User: The target is ARMC9 CTLH-like domain-containing protein.

Target sequence: MAAAAERTDELVREYLLFRGFTAALKQLDAEIKADREKGFRVDKIVEQLQQFVQSYDLAALRDYWGYLDRRLFSRLEDVYRPTVNKLKTSLYRYYLVHTVQVVLGLSVHVMSLAVA

Starting binder: DDDDDDDDDSPAARLARALRRARIRRILLRLYLHLKRWIAADMGGGNHAIVKELSSAAKETKKLMGIDADDDDDDDDDDDDD

Modelled complex:
Amino acid sequence: MAAAAERTDELVREYLLFRGFTAALKQLDAEIKADREKGFRVDKIVEQLQQFVQSYDLAALRDYWGYLDRRLFSRLEDVYRPTVNKLKTSLYRYYLVHTVQVVLGLSVHVMSLAVA
Amino acid sequence: DDDDDDDDDSPAARLARALRRARIRRILLRLYLHLKRWIAADMGGGNHAIVKELSSAAKETKKLMGIDADDDDDDDDDDDDD
Repeated sequence: MAAAAERTDELVREYLLFRGFTAALKQLDAEIKADREKGFRVDKIVEQLQQFVQSYDLAALRDYWGYLDRRLFSRLEDVYRPTVNKLKTSLYRYYLVHTVQVVLGLSVHVMSLAVA
Repeated sequence: DDDDDDDDDSPAARLARALRRARIRRILLRLYLHLKRWIAADMGGGNHAIVKELSSAAKETKKLMGIDADDDDDDDDDDDDD
């Protein structure tokens, strides 16, 4: 099944053709191509986030989120701001949980060594 | 970052801004889906509070986009990473 976003793009394309908005149609096709060729592919974004969490680099995670917010999410209508913040919060909570699990694992290991 | 001249009120400029926002909304929704899958796999399942939170936020985002959130094929079809 095609993604809902690609379906919506097809509908927008059909609307532009229906209205005869050919300059806008050309711009739509150019923007879609540019999006695929720029580094804002979702799989790459997720890989980068995974890298920062797995390397315990909170500063890089925070800086990268700020970059995404400036380049992407700040352009959205204000009604989306709460959902963007929920995504951010969920990511940081996962970072904390992941970090705590490692610390607890290290503490258990140290206790195992200390128990003669 | 120049966003095709924010003060330009031509029909083409308004459409370009709307298309950019639509693309970003799709990226946001797909990020929820990918993070949900990643975190569920790492946490040993979908019952973790963080995974439930991500699922709830994705449904909220779908409602804002005008997509019906009651048909939740996200578990099957959206896992194909569109």

Reply: All structures and outcomes here come from computed predictions, not measurements.

User: Is the binder mutation pair p.Tyr32Phe/p.Leu35Val favourable for binding?

Reply: Yes, it is predicted to be favourable and becomes the current lead. Phe32 loses tyrosine's hydrogen bond to the target's Thr83 backbone but still rests against Thr83 and Leu87. Val35 trades target Val46 for Leu91, which binder Trp38 now also reaches. Together they may fit this nonpolar patch better.

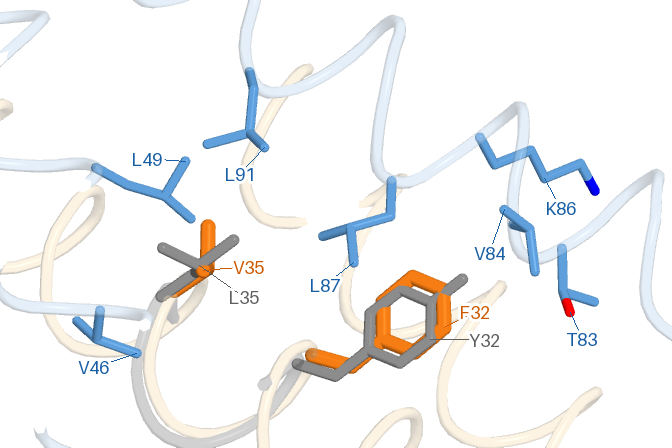
p.Tyr32Phe/p.Leu35Val is shown with old side chains gray, new ones orange, and target residues including Thr83, Leu87 and Leu91 blue. In every panel, a dashed line is a polar contact in that particular model; the text counts only contacts that most of the models share.

User: Pick the word for p.His34Gln/p.Asn47Asp against the current lead: stronger or weaker?

Reply: Neither; predicted binding is about equal, so the lead stays. Gln34 covers target Val42 and Val46 as histidine does, and binder position 47 has no lasting contact either way.

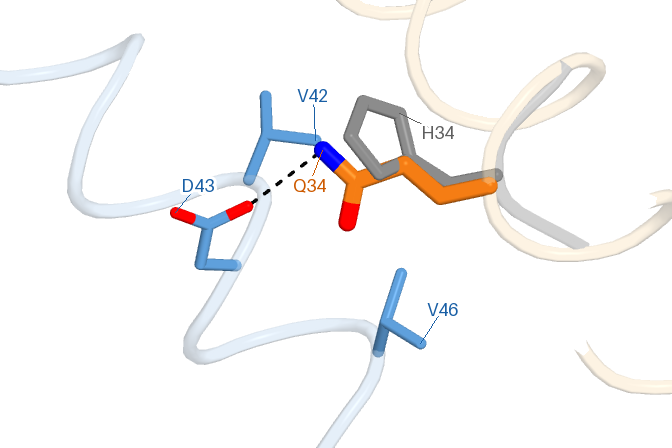
p.His34Gln appears beside target Val42, Asp43 and Val46.

User: Is p.Phe32His/p.Ala49Asn/p.Ile50Arg worth pursuing?

Reply: No, predicted binding is far worse. His32 only grazes target Leu87, Arg50 abandons target Ser90, Arg93 and Tyr94, Asn49 holds nothing, and the binder shifts. Replacing hydrophobic interface residues with polar ones probably hurts.

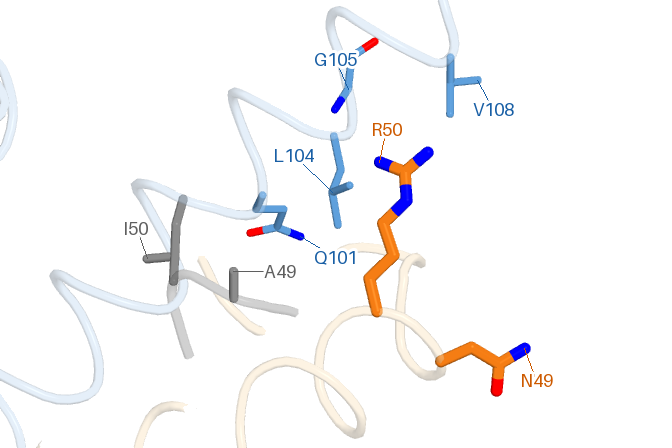
p.Ala49Asn/p.Ile50Arg appears with target Gln101 and Gly105.

User: Is p.His34Arg/p.Ile39Val/p.Asp42Asn a favourable change?

Reply: It is predicted to be neutral and is not kept. Arg34 retains target Val42 and Val46. Val39 and Asn42 stay against target Tyr94, and Asp42's lost hydrogen bond to it seems dispensable.

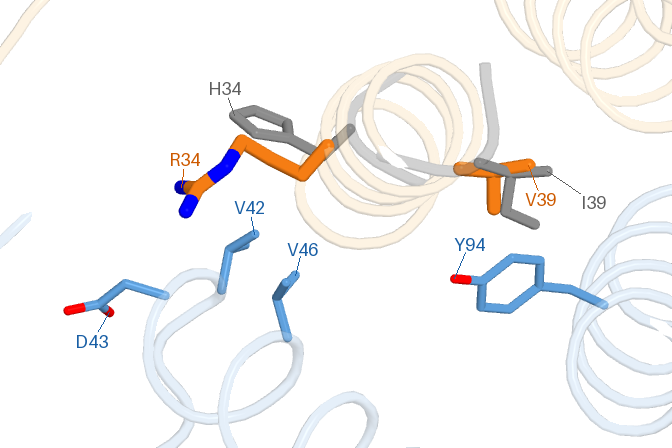
p.His34Arg/p.Ile39Val appears with target Val42, Val46 and Tyr94.

User: Stronger or weaker with p.Arg23Ser/p.Glu53Ala?

Reply: Neither; modelled binding is about equal, leaving the lead unchanged. Ser23, like arginine, only brushes target Asp35. Ala53 gives up a salt bridge to target Arg93, apparently at little cost.

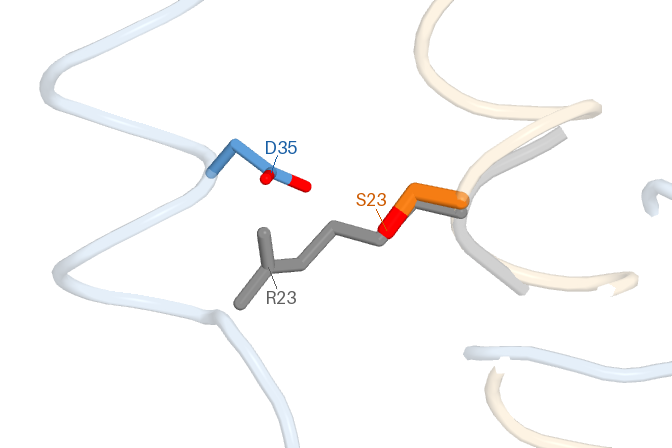
p.Arg23Ser is shown with target Asp35.

User: Is p.Leu28Met/p.Thr61Asp worth pursuing?

Reply: No, it is expected to bind far worse. Met28 leaves target Phe73 for Leu76 and Tyr80, while Asp61 presses against target Tyr80 and Thr83. Binder Arg25 loses its hydrogen bond to that tyrosine. Disturbed packing and a partly buried charge could both contribute.

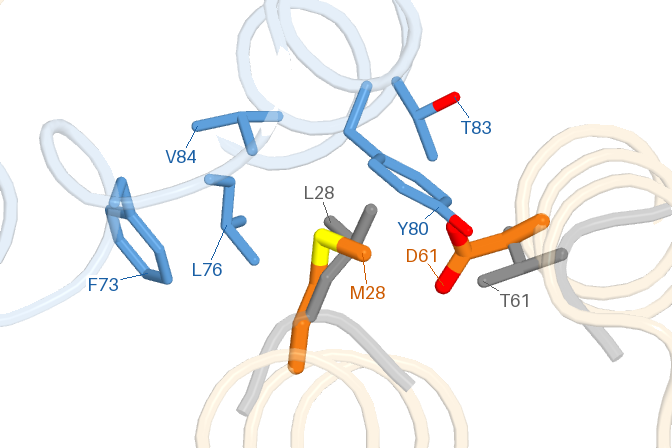
p.Leu28Met/p.Thr61Asp appears with target Phe73, Tyr80 and Thr83.

User: Could you say whether p.Arg23His/p.Met43Ile is favourable?

Reply: It is neutral in the predictions, so the lead stands. His23 remains marginal beside target Asp35. Ile43 keeps target Tyr94 but loses Val97, suggesting that this contact matters little.

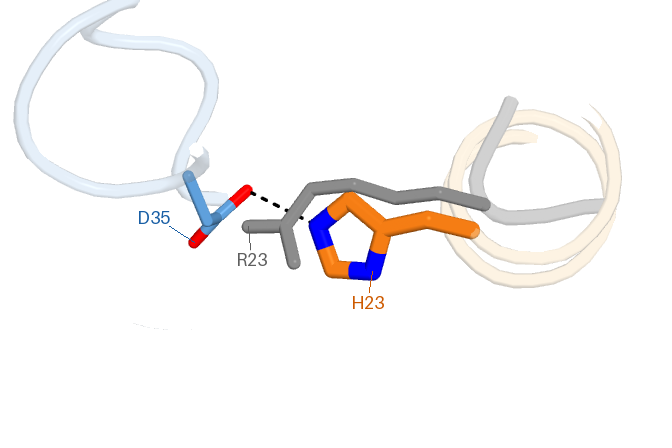
p.Arg23His is shown with target Asp35.

User: Which describes p.Arg20Val/p.Arg23Ile/p.Leu28Met: stronger or weaker?

Reply: Weaker, by prediction. Val20 removes a like charge near target Arg75, and Ile23 has no stable partner. Met28 keeps target Phe73 this time and adds Leu76 and Tyr80, but binder Val35 loses target Leu91, as in the earlier Met28 round. That casts suspicion on the longer, flexible methionine without isolating it.

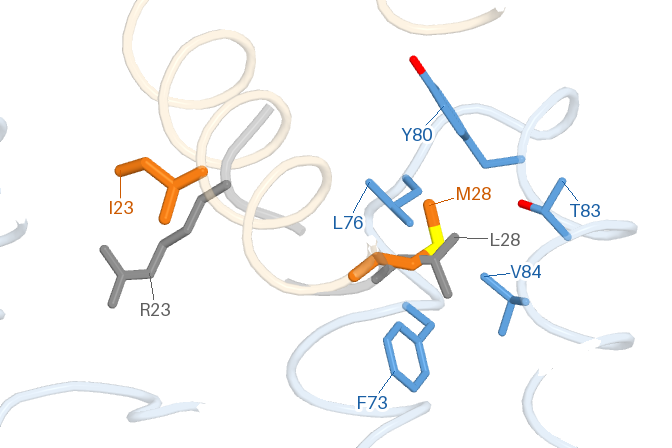
p.Arg23Ile/p.Leu28Met appears with target Phe73, Leu76 and Tyr80.

User: Is p.Arg25Lys/p.Ala57Tyr worth pursuing?

Reply: Not for binding, which is predicted to be unchanged. Lys25 preserves the salt bridge to target Glu77, trading a hydrogen bond to Tyr80 for packing against Leu76. Tyr57, despite its bulk, simply meets target Lys86 as alanine does.

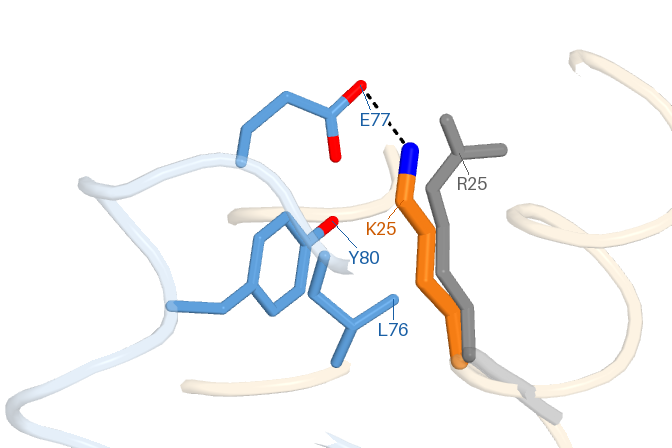
p.Arg25Lys appears beside target Leu76, Glu77 and Tyr80.

User: Is p.Ile24Asn/p.His34Leu/p.Ala57Val favourable?

Reply: No, it is predicted to be unfavourable. Asn24 puts a polar amide against target Leu72 and Leu76 and loses Arg75, which plausibly explains the decline. Leu34 adds target Asp43 and Val57 adds target Thr83, though either mutation could also contribute.

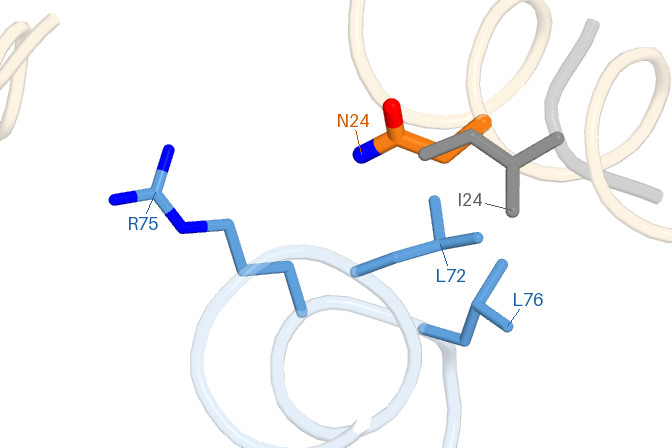
p.Ile24Asn appears beside target Leu72, Arg75 and Leu76.

User: Stronger or weaker with p.Arg25Lys/p.Asp42Gln/p.Met43Gly?

Reply: Stronger in the predictions, making this the current lead. Lys25 again pairs with target Glu77. Gln42 lies against target Tyr94 without aspartate's hydrogen bond, Gly43 gives up target Tyr94 and Val97, and binder Asn47 now reaches that tyrosine. Since Lys25 also features in a neutral round, a more flexible loop may be what helps.

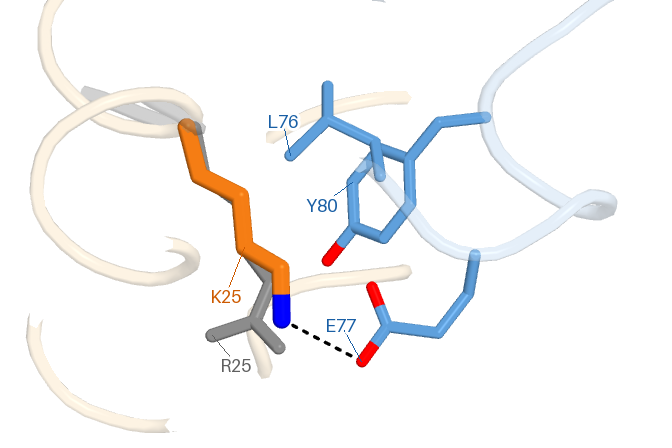
p.Arg25Lys is shown with target Leu76, Glu77 and Tyr80.

User: Is p.His34Arg/p.Ala57Gly/p.Asp76Asn worth pursuing?

Reply: Yes, it is predicted to bind better and becomes the current lead. Arg34 trades target Val46 for a salt bridge with Asp43, absent from its earlier, neutral round. Gly57 largely releases target Lys86, perhaps making room for binder Phe32 to pack there and binder Ser56 to form a hydrogen bond. Asn76 has no lasting contact.

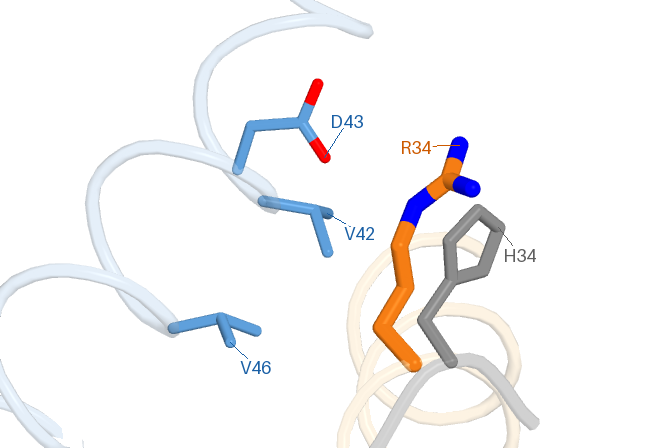
p.His34Arg appears beside target Val42, Asp43 and Val46.

User: Is p.Leu31Val/p.Gly57Ser a favourable change?

Reply: No, the prediction is strongly unfavourable. The shorter Val31 gains target Val46 but loses Val42 and Phe73, probably underfilling a hydrophobic pocket. Ser57 settles against target Lys86, while binder Phe32 and Ser56 lose their hold on it.

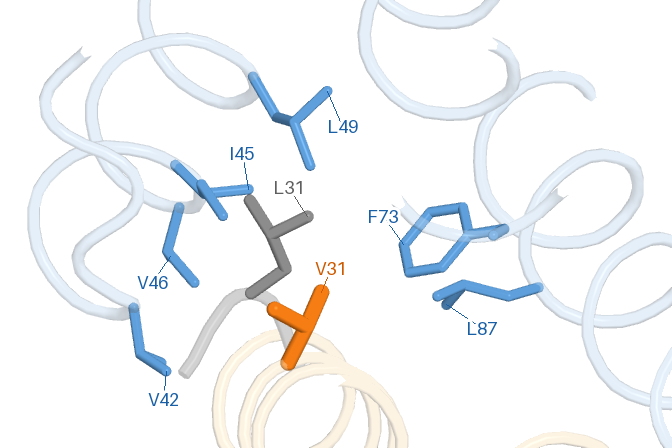
p.Leu31Val appears among target Val42, Ile45, Phe73 and Leu87.

User: Pick the word for p.Met65Arg/p.Asp75Lys/p.Asp80Ala: stronger or weaker?

Reply: Neither; computed binding is about equal, so the lead stays. Arg65 keeps the hydrogen bond to target Tyr80, understandably, since it uses the binder's backbone. Binder positions 75 and 80 remain unengaged.

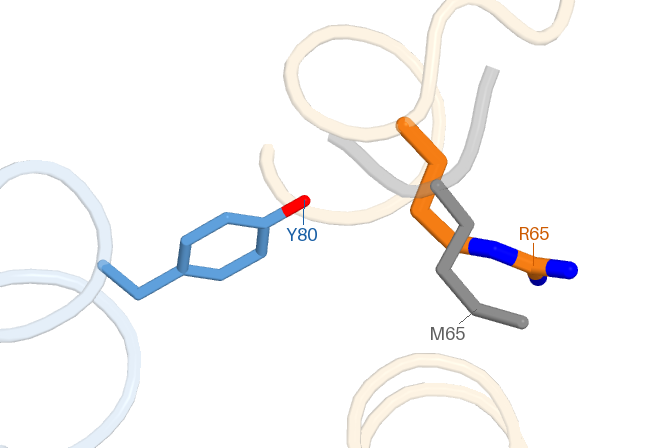
p.Met65Arg is shown with target Tyr80.

User: Is p.Arg21His/p.Ile39Arg/p.Gly57Asp worth pursuing?

Reply: No, modelled binding is far worse. His21 trades the salt bridge with target Glu77 for a hydrogen bond to the target's Arg75 backbone. Arg39 keeps target Tyr94 but brings positive charge against Arg93. Although Asp57 pairs with target Lys86, the binder shifts and its Leu31 loses target Val42 and Phe73. Any of these mutations could be responsible.

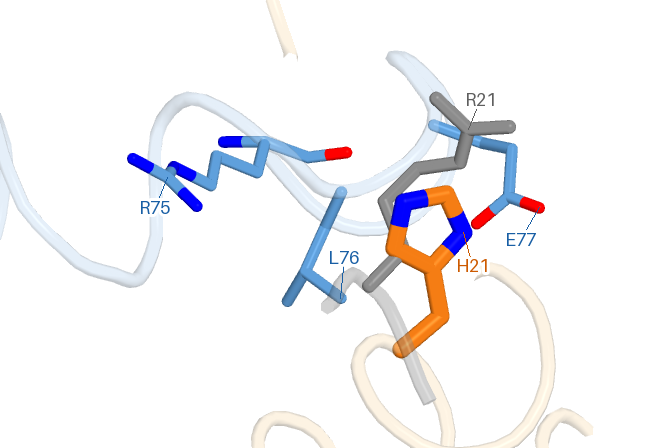
p.Arg21His appears beside target Arg75, Leu76 and Glu77.

User: Is p.Lys25Arg/p.Arg26Lys/p.Glu60Asp favourable?

Reply: It is predicted to be neutral and is not kept. Arg25 still pairs with target Glu77, and Asp60 with target Lys86, so conserving charge may suffice there. Lys26 drops a salt bridge to target Asp35 without evident cost.

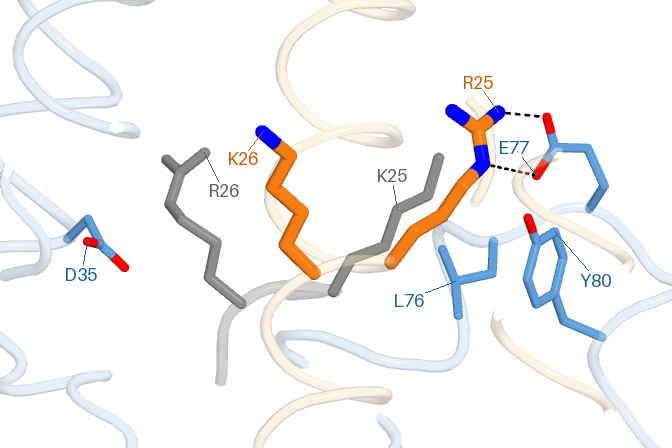
p.Lys25Arg/p.Arg26Lys appears with target Asp35, Glu77 and Tyr80.

User: Stronger or weaker with p.Arg20His/p.Arg23His/p.Glu53Lys?

Reply: Neither; predicted binding is about equal, and the lead stands. His20 stays against target Arg75 without the like charge. His23 and Lys53 lose salt bridges to target Glu31 and Arg93, respectively. These effects may be small or may cancel.

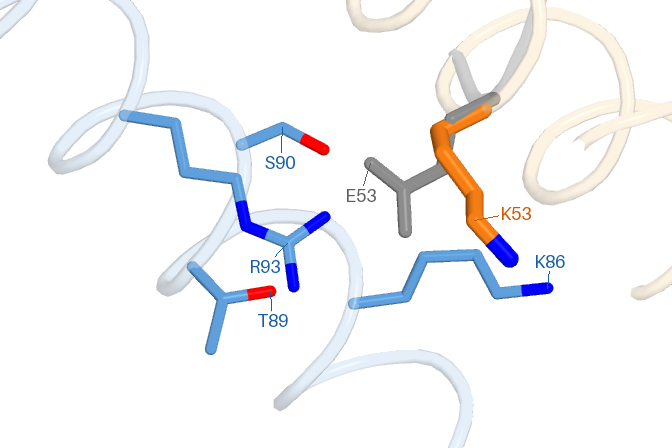
p.Glu53Lys appears beside target Lys86, Ser90 and Arg93.

User: Is p.Leu15Ala/p.Ser55Glu/p.Lys63Arg worth pursuing?

Reply: Not for binding; the prediction is unchanged. Ala15 loses only a glancing touch on target Ala24, and binder positions 55 and 63 have no lasting contacts before or after.

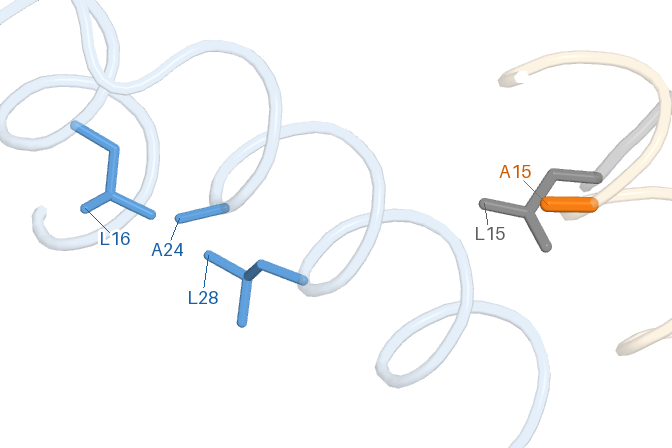
p.Leu15Ala is shown with target Leu16, Ala24 and Leu28.

User: Which design is best overall, and what does this target want?

Reply: The best is the current lead from round twelve, predicted to bind far better than the start, with a confidently modelled interface. It carries p.Arg25Lys/p.Tyr32Phe/p.His34Arg/p.Leu35Val/p.Asp42Gln/p.Met43Gly/p.Ala57Gly/p.Asp76Asn.

Final binder: DDDDDDDDDSPAARLARALRRARIKRILLRLFLRVKRWIAAQGGGGNHAIVKELSSGAKETKKLMGIDADDDDDDNDDDDDD

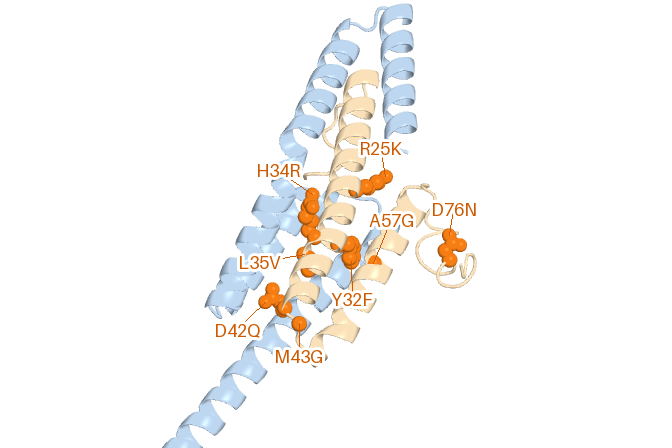
The final complex shows the target in pale blue and the binder in pale orange, with changed side chains as orange spheres.

The predictions favour a hydrophobic face on the binder's first helix, although grouped mutations leave individual roles inferred. Ile24, Leu28 and Leu31 cover the patch around target Phe73, Phe32 and Val35 meet target Leu87, and Trp38 and Ile39 join the second helix's Ile50 around target Tyr94.

Around that core, they favour positive side chains at binder positions 21 and 25 for target Glu77, arginine at 34 for target Asp43, and an acid at 60 for target Lys86. Glycines at binder positions 43 and 57 accompany gains, perhaps by letting their neighbours settle.

They argue against polar replacements at binder positions 24, 32, 39 and 50, methionine at 28, a shorter side chain at 31, histidine at 21, and aspartate at 57 or 61. Peripheral salt bridges and the acidic tail appear more forgiving.